A nanobody against the phosphocarrier protein HPr

A histidine marks this site on HPr, the one that carries a phosphoryl group in bacterial sugar uptake. All structures and binding effects here are computed, and only experiments could confirm them.

Target: MKSFDYVIKDPVGMHARPAAVLAKLVKESMTDVIITANGKSVDASQLMLVMGMGIKMGTKINVTIEGAKEEEAEEKLKEFFESRL

Starting nanobody: QVQLVESGGGLVQAGGSLRLSCAASGATVPPDIFTWFRQAPGKEREFVAAVNKNGREKTYLPSVKGRFTISRDNAKNTVYLQMSSLKPEDTAVYYCGGFIMNPRDPDDIEEYWGQGTQVTVSS

Modelled complex:
Amino acid sequence: MKSFDYVIKDPVGMHARPAAVLAKLVKESMTDVIITANGKSVDASQLMLVMGMGIKMGTKINVTIEGAKEEEAEEKLKEFFESRL
Amino acid sequence: QVQLVESGGGLVQAGGSLRLSCAASGATVPPDIFTWFRQAPGKEREFVAAVNKNGREKTYLPSVKGRFTISRDNAKNTVYLQMSSLKPEDTAVYYCGGFIMNPRDPDDIEEYWGQGTQVTVSS
Repeated sequence: MKSFDYVIKDPVGMHARPAAVLAKLVKESMTDVIITANGKSVDASQLMLVMGMGIKMGTKINVTIEGAKEEEAEEKLKEFFESRL
Repeated sequence: QVQLVESGGGLVQAGGSLRLSCAASGATVPPDIFTWFRQAPGKEREFVAAVNKNGREKTYLPSVKGRFTISRDNAKNTVYLQMSSLKPEDTAVYYCGGFIMNPRDPDDIEEYWGQGTQVTVSS
């Protein structure tokens, strides 16, 4: 299992475009990815659930990744957050 | 070119109701997801609600759940936000958002925003 924290920098937060890109990335990784924010946890492949978390600029999130390719997935997810959010 | 235009905002007393509408013009198909966001002066833009293409999946900001209802009419390419039991903290500019996925190119993701409609709730 891999895990990291991130603080959202996008002024609109987790809106539909980045949530959809995240969901696609998670599905392609073939790993189980959970986002936790504000005491709630959701499957990161489920874009409607991710948007419903109310993640906005400045929100600290935790990402957990579990699977055979979890190290590769962690690297790609860190790049996604740093470039898109 | 897709354009989103919000309407229905205004001034209302606390406890009152408003219905916001947002029409998506120029779209050849209904958006896959409609959203509402809001922004008070000096604050971050905040998610309010979303509804999927068939209208069956809805999600809400916890503080508005039970007071606000999102719905859509795909024949009119329009999303609605029924707001009831309004509070002064609901005062904000409300923005409609639309999200369209291209099924032939999943990297061709389009997100559109309206210019916003003001909602002011007086105490």

Numbering is sequential along each chain, not by an antibody scheme. At the outset, binder Glu111 in CDR3 hydrogen-bonds to HPr's His15 and the backbone of Ala16 and Arg17. Binder Ile33, Phe47, Ala50 and Thr59 cover HPr's greasy patch of Leu47, Met48 and Met51. Each round modifies the incumbent, the best design so far.

What Ile33Phe/Glu111Asp does in round one, basically, is reduce predicted binding sharply. In CDR1, Phe33 keeps HPr's Leu47 but loses both methionines. The shorter Asp111 trades the hydrogen bonds for a salt bridge with HPr's Arg17, and the pose shifts. Either change could be responsible.

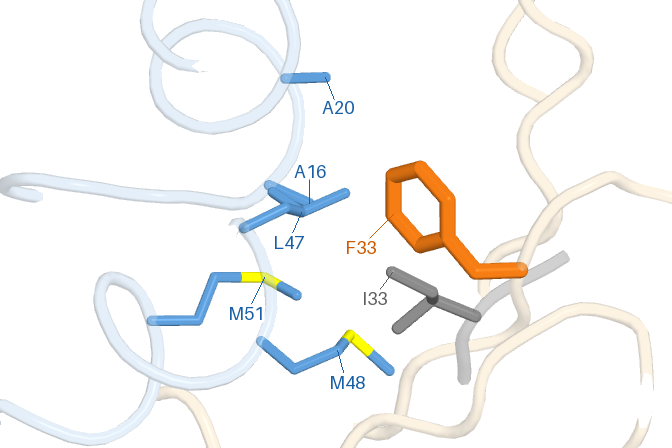
Ile33Phe beside Leu47, Met48 and Met51, with the old side chain gray, the new one orange and target residues blue. In every panel, a dashed line is a polar contact in that particular model; the discussion ignores those that don't recur across predictions.

In round two, the modelled grip of the Val29Gly/Asp107Glu/Glu110Leu variant neither tightens nor loosens appreciably. Glu107 preserves the salt bridge to HPr's Lys24, position 29 has no steady contact, and 110 only grazes HPr's Arg17. The incumbent stays.

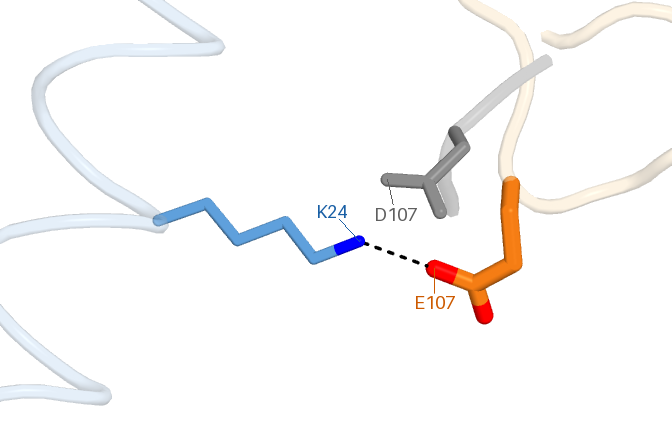
Asp107Glu beside HPr's Lys24.

Where Thr35Phe/Val51Trp/Glu111Lys is made, in round three, predicted affinity falls steeply. No reliable pose emerges. Lysine cannot accept the hydrogen bonds that Glu111 did and may repel HPr's Arg17, though the large rings added at the interface margins could also hurt.

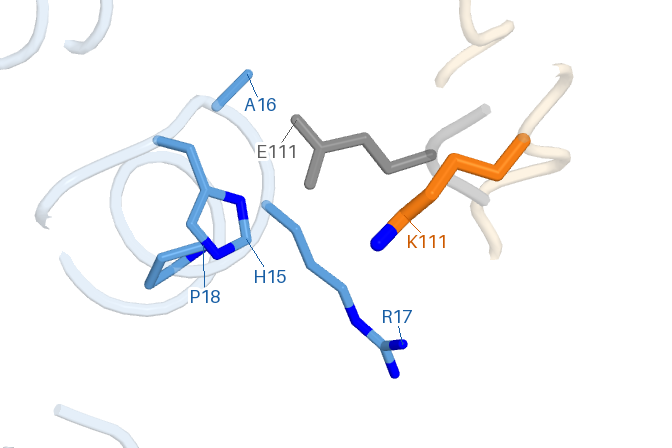
Glu111Lys with HPr's His15, Ala16 and Arg17.

Round four's variant, Thr59Tyr/Pro106Asp/Ile109Val, is computed to be strongly affinity-lowering. The original residues rest on HPr's Met48, Lys24 and Arg17, respectively. The variant's placement is uncertain, so crowding by tyrosine and a CDR3 loosened without proline remain guesses.

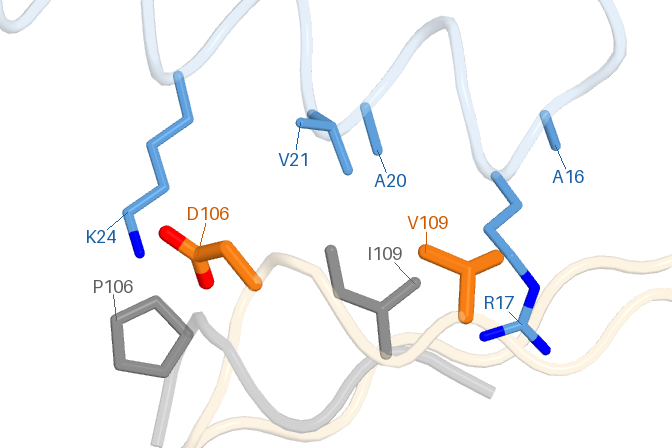
Ile109Val and Pro106Asp near HPr's Arg17, Val21 and Lys24.

What Ile33Thr/Asn52Arg/Ile109Met does in round five is cut predicted binding severely. Threonine brings a hydroxyl where isoleucine covered HPr's greasy patch, a plausible cost, but with no dependable pose its effect cannot be separated from the others.

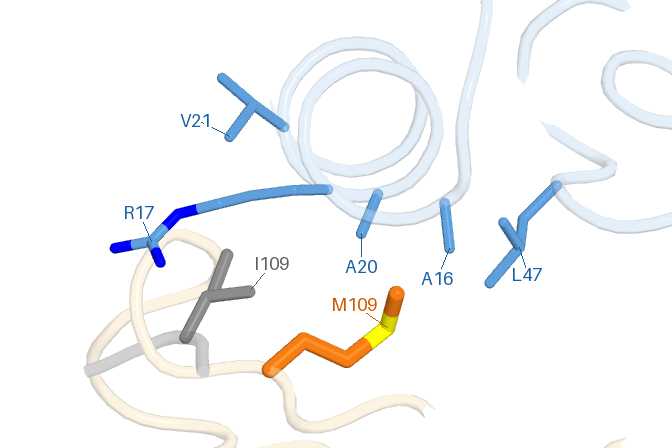
Ile109Met near HPr's Arg17, Ala20 and Val21.

In round six, the predicted grip of Val51Phe/Pro106Ile loosens greatly. Phe51, like valine, only brushes HPr's Met48, while Ile106 adds contact with Val21. Binder Asp107 switches from HPr's Lys24 to Arg84, and Glu111 gains a salt bridge to Arg17 but loses its hydrogen bond to His15. New contacts apparently fail to repay those displaced.

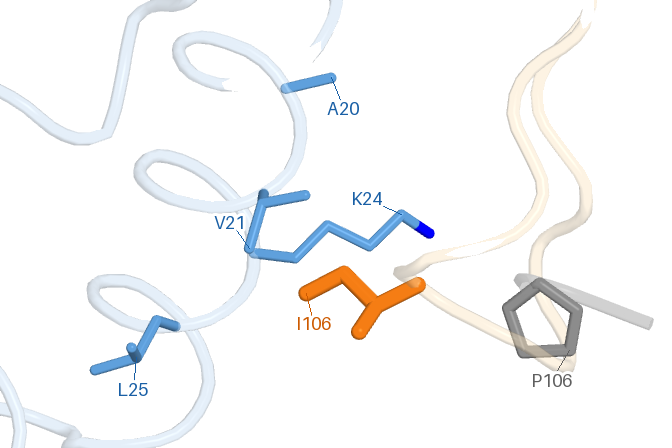
Pro106Ile with HPr's Val21 and Lys24, the old binder overlaid on the new pose.

Where Lys58Thr/Phe99Leu/Asp107Glu is made, in round seven, predicted affinity climbs substantially, and this becomes the incumbent. Thr58 in CDR2 grazes HPr's Met48. Leu99 keeps HPr's Ala16 and Arg17 but releases Ala20, and Glu107 gives up the Lys24 salt bridge. These mostly lighter contacts do not explain the gain.

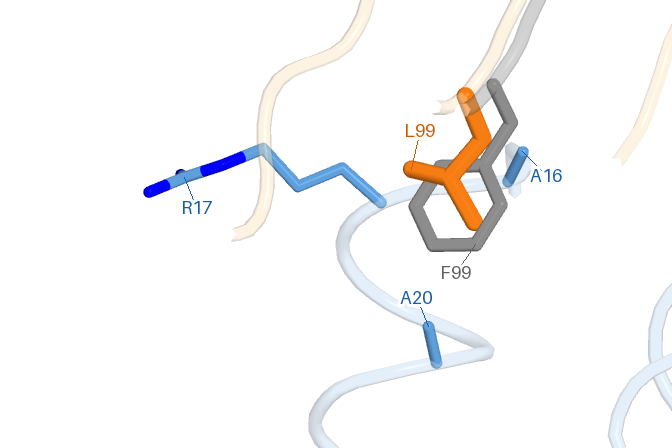
Phe99Leu against HPr's Ala16, Arg17 and Ala20.

Round eight's variant, Ala50Ser/Pro106Val/Glu111Thr, is heavily affinity-lowering in the prediction. It finds no trustworthy pose. Threonine is probably too short to reproduce Glu111's hydrogen bonds, and serine puts a polar group where alanine met HPr's Met48.

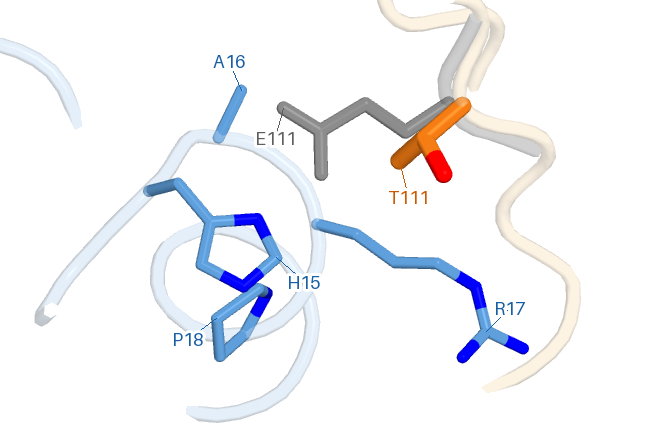
Glu111Thr overlaid on the earlier pose, near HPr's His15, Ala16 and Arg17.

What Val51Trp/Glu57Lys/Pro106Tyr does in round nine is reduce expected binding considerably. The binder docks differently, with Tyr106 on HPr's Ala20 and Lys24, while both CDR2 positions lose their faint contact with Met48. The tyrosine may need room that the earlier pose lacks.

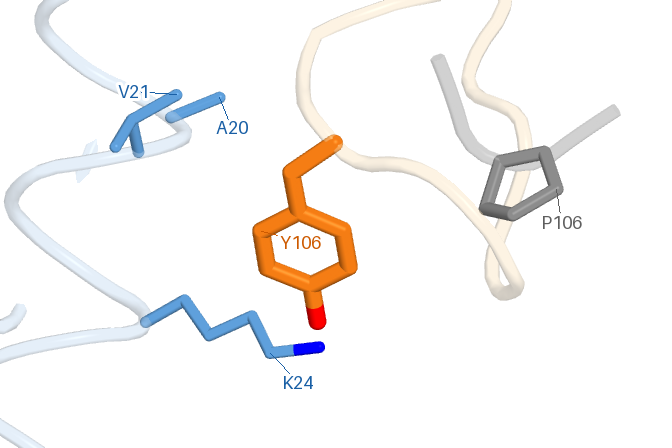
Pro106Tyr with HPr's Ala20, Val21 and Lys24, the old binder overlaid on the new pose.

In round ten, the computed grip of Leu99Gln/Glu111Ile loosens drastically. No convincing complex forms. The pair plausibly puts polarity the wrong way round, with an amide against HPr's Ala16 and a hydrocarbon facing backbone groups that need a hydrogen-bond acceptor.

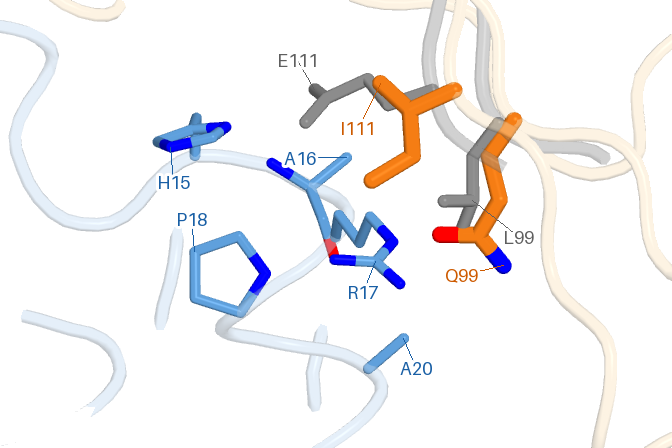
Glu111Ile and Leu99Gln overlaid on the earlier pose, near HPr's His15, Ala16 and Arg17.

Where Ile33Pro/Leu99Val is made, in round eleven, predicted affinity slips. Pro33 keeps HPr's Leu47 and exchanges Met48 for Ala16, while Val99 no longer reaches Arg17. Binder Phe37 picks up HPr's Met51, but the smaller side chains seem to fill the interface less well.

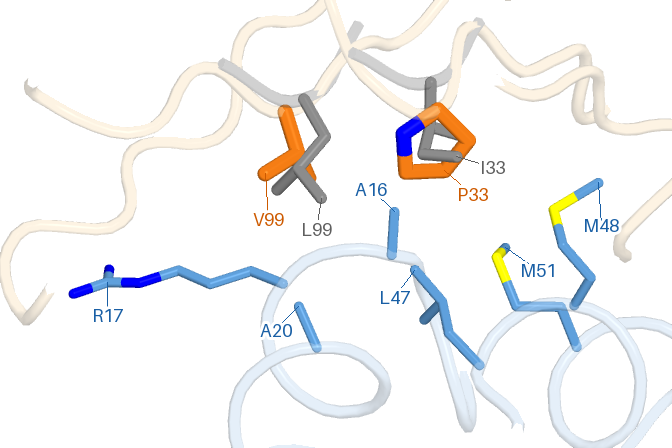
Ile33Pro and Leu99Val near HPr's Ala16, Arg17, Leu47 and Met48.

Round twelve's variant, Asn52Arg/Ile109Ser, is predicted to be affinity-enhancing and takes over as incumbent. Asn52 scarcely met HPr's Met48, whereas the long Arg52 lies against both Leu47 and Met48. Ser109 keeps the hydrogen bond to HPr's Arg17, which uses the binder's backbone. Binder Glu107 gains a similar bond and Pro106 settles on HPr's Lys24, although Ile33 loses Met48. Credit cannot be divided, but arginine at 52 is evidently acceptable here despite round five.

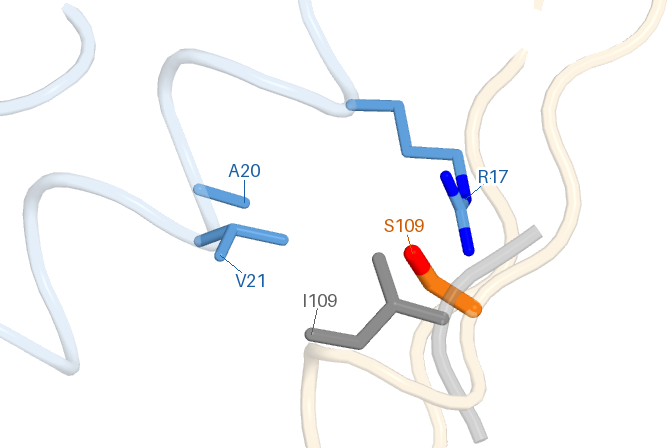
Ile109Ser beside HPr's Arg17, Ala20 and Val21.

What Glu107Gln/Ser109Arg does in round thirteen is lower predicted binding steeply. The pose becomes unreliable. Both original residues hydrogen-bond to HPr's Arg17 through their backbones, and removing an acid while adding a base beside that arginine probably creates repulsion.

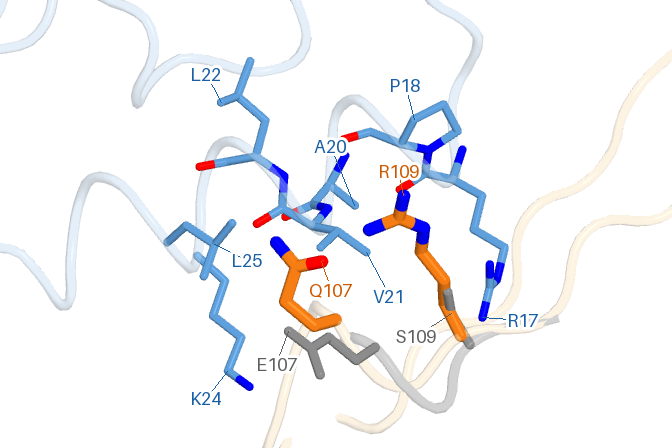
Glu107Gln and Ser109Arg overlaid on the earlier pose, near HPr's Arg17, Val21 and Lys24.

In round fourteen, the modelled grip of Pro106Thr/Ser109Arg loosens severely. Again there is no credible pose. Arginine at 109 is the shared suspect, but losing the rigid proline against HPr's Lys24 may also matter.

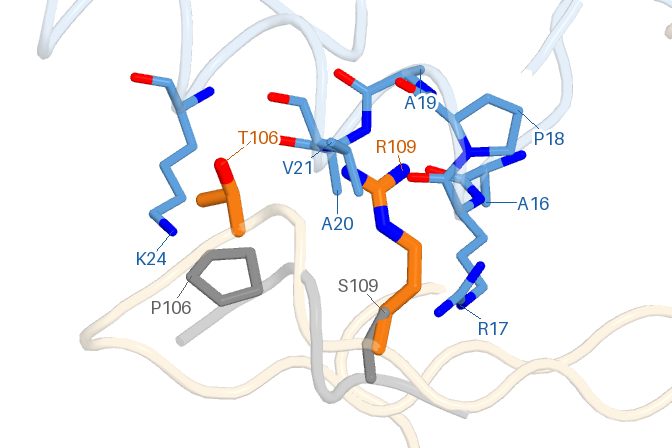
Ser109Arg and Pro106Thr overlaid on the earlier pose, near HPr's Arg17 and Lys24.

Where Leu99Phe/Ser109Arg/Glu111Gly is made, in round fifteen, computed affinity drops a long way. Gly111 holds nothing steadily and the binder adopts another pose. Phe99 moves to HPr's Pro11, while Arg109 pairs with Asp10, touches Val12 and hydrogen-bonds to His15. These contacts apparently cannot replace the hold on HPr's Ala16 and Arg17.

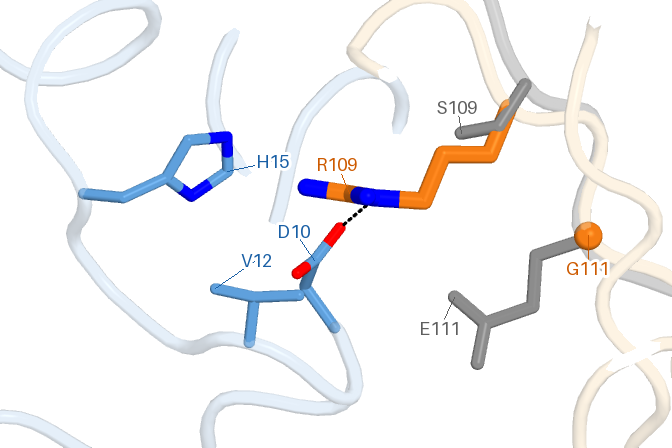
Glu111Gly and Ser109Arg with HPr's Asp10, Val12 and His15, the old binder overlaid on the new pose.

Round sixteen's variant, Thr35Lys/Arg52Phe, is predicted to be strongly affinity-lowering. Phe52 loses HPr's Leu47 and only skims Met48, suggesting that reach matters more here than greasiness. Lys35 brings a charge near HPr's Ala16, and the salt bridge from binder Glu46 to HPr's Lys56 disappears.

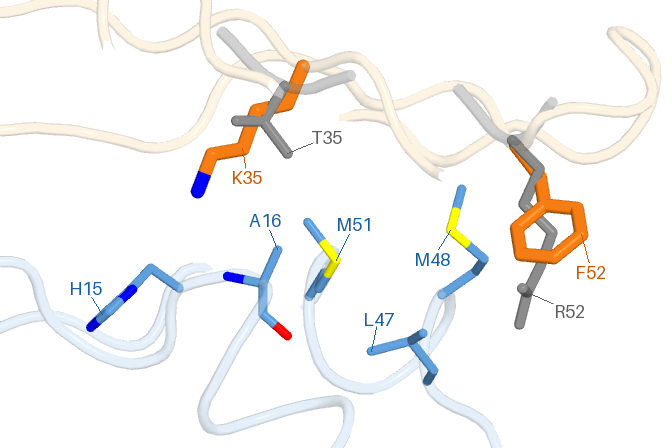
Arg52Phe and Thr35Lys near HPr's Ala16, Leu47, Met48 and Met51.

What Asn54Ser/Leu99Phe does in round seventeen is leave predicted binding about as it was. Position 54 makes no lasting contact, and Phe99 regains HPr's Ala20 while keeping Ala16 and Arg17. Leucine alone therefore seems unlikely to explain round seven. The incumbent stays.

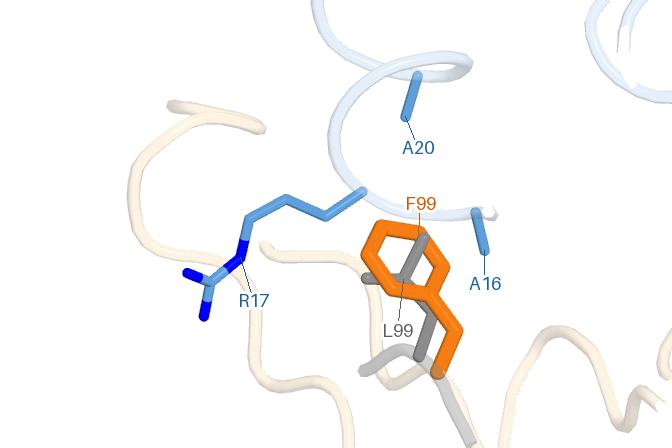
Leu99Phe against HPr's Ala16, Arg17 and Ala20.

The best design is that of round twelve, carrying Asn52Arg/Lys58Thr/Phe99Leu/Asp107Glu/Ile109Ser. Its interface is modelled with confidence, and it is predicted to bind far better than the start.

Final nanobody: QVQLVESGGGLVQAGGSLRLSCAASGATVPPDIFTWFRQAPGKEREFVAAVRKNGRETTYLPSVKGRFTISRDNAKNTVYLQMSSLKPEDTAVYYCGGLIMNPRDPEDSEEYWGQGTQVTVSS

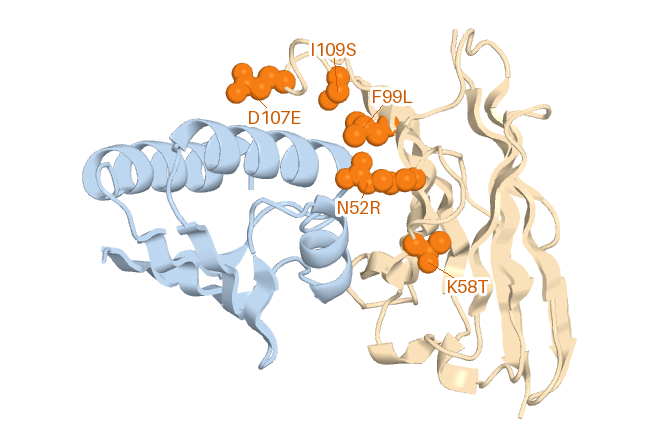
The final complex, with HPr pale blue, the binder pale orange and side chains that differ from the start as orange spheres.

The predictions favor a glutamate at binder position 111, reaching HPr's His15 and the backbone of Ala16 and Arg17. Every variant without it fares much worse, although each carries other replacements too. Nearby, they favor leucine or phenylalanine at 99, proline at 106 against HPr's Lys24, and backbone hydrogen bonds to Arg17 from 107 and 109, here glutamate and serine.

For HPr's Leu47, Met48 and Met51, the favored cover is binder Ile33, Phe47, Ala50, Thr59 and the long Arg52. The binder's framework, never varied, completes the interface, with Phe37 and Trp113 on HPr's Val12 and His15, and Glu46 paired with Lys56. The models argue against positive charge at 109 or 111, large side chains at 35 or 51, and new contacts that come at the price of the established pose.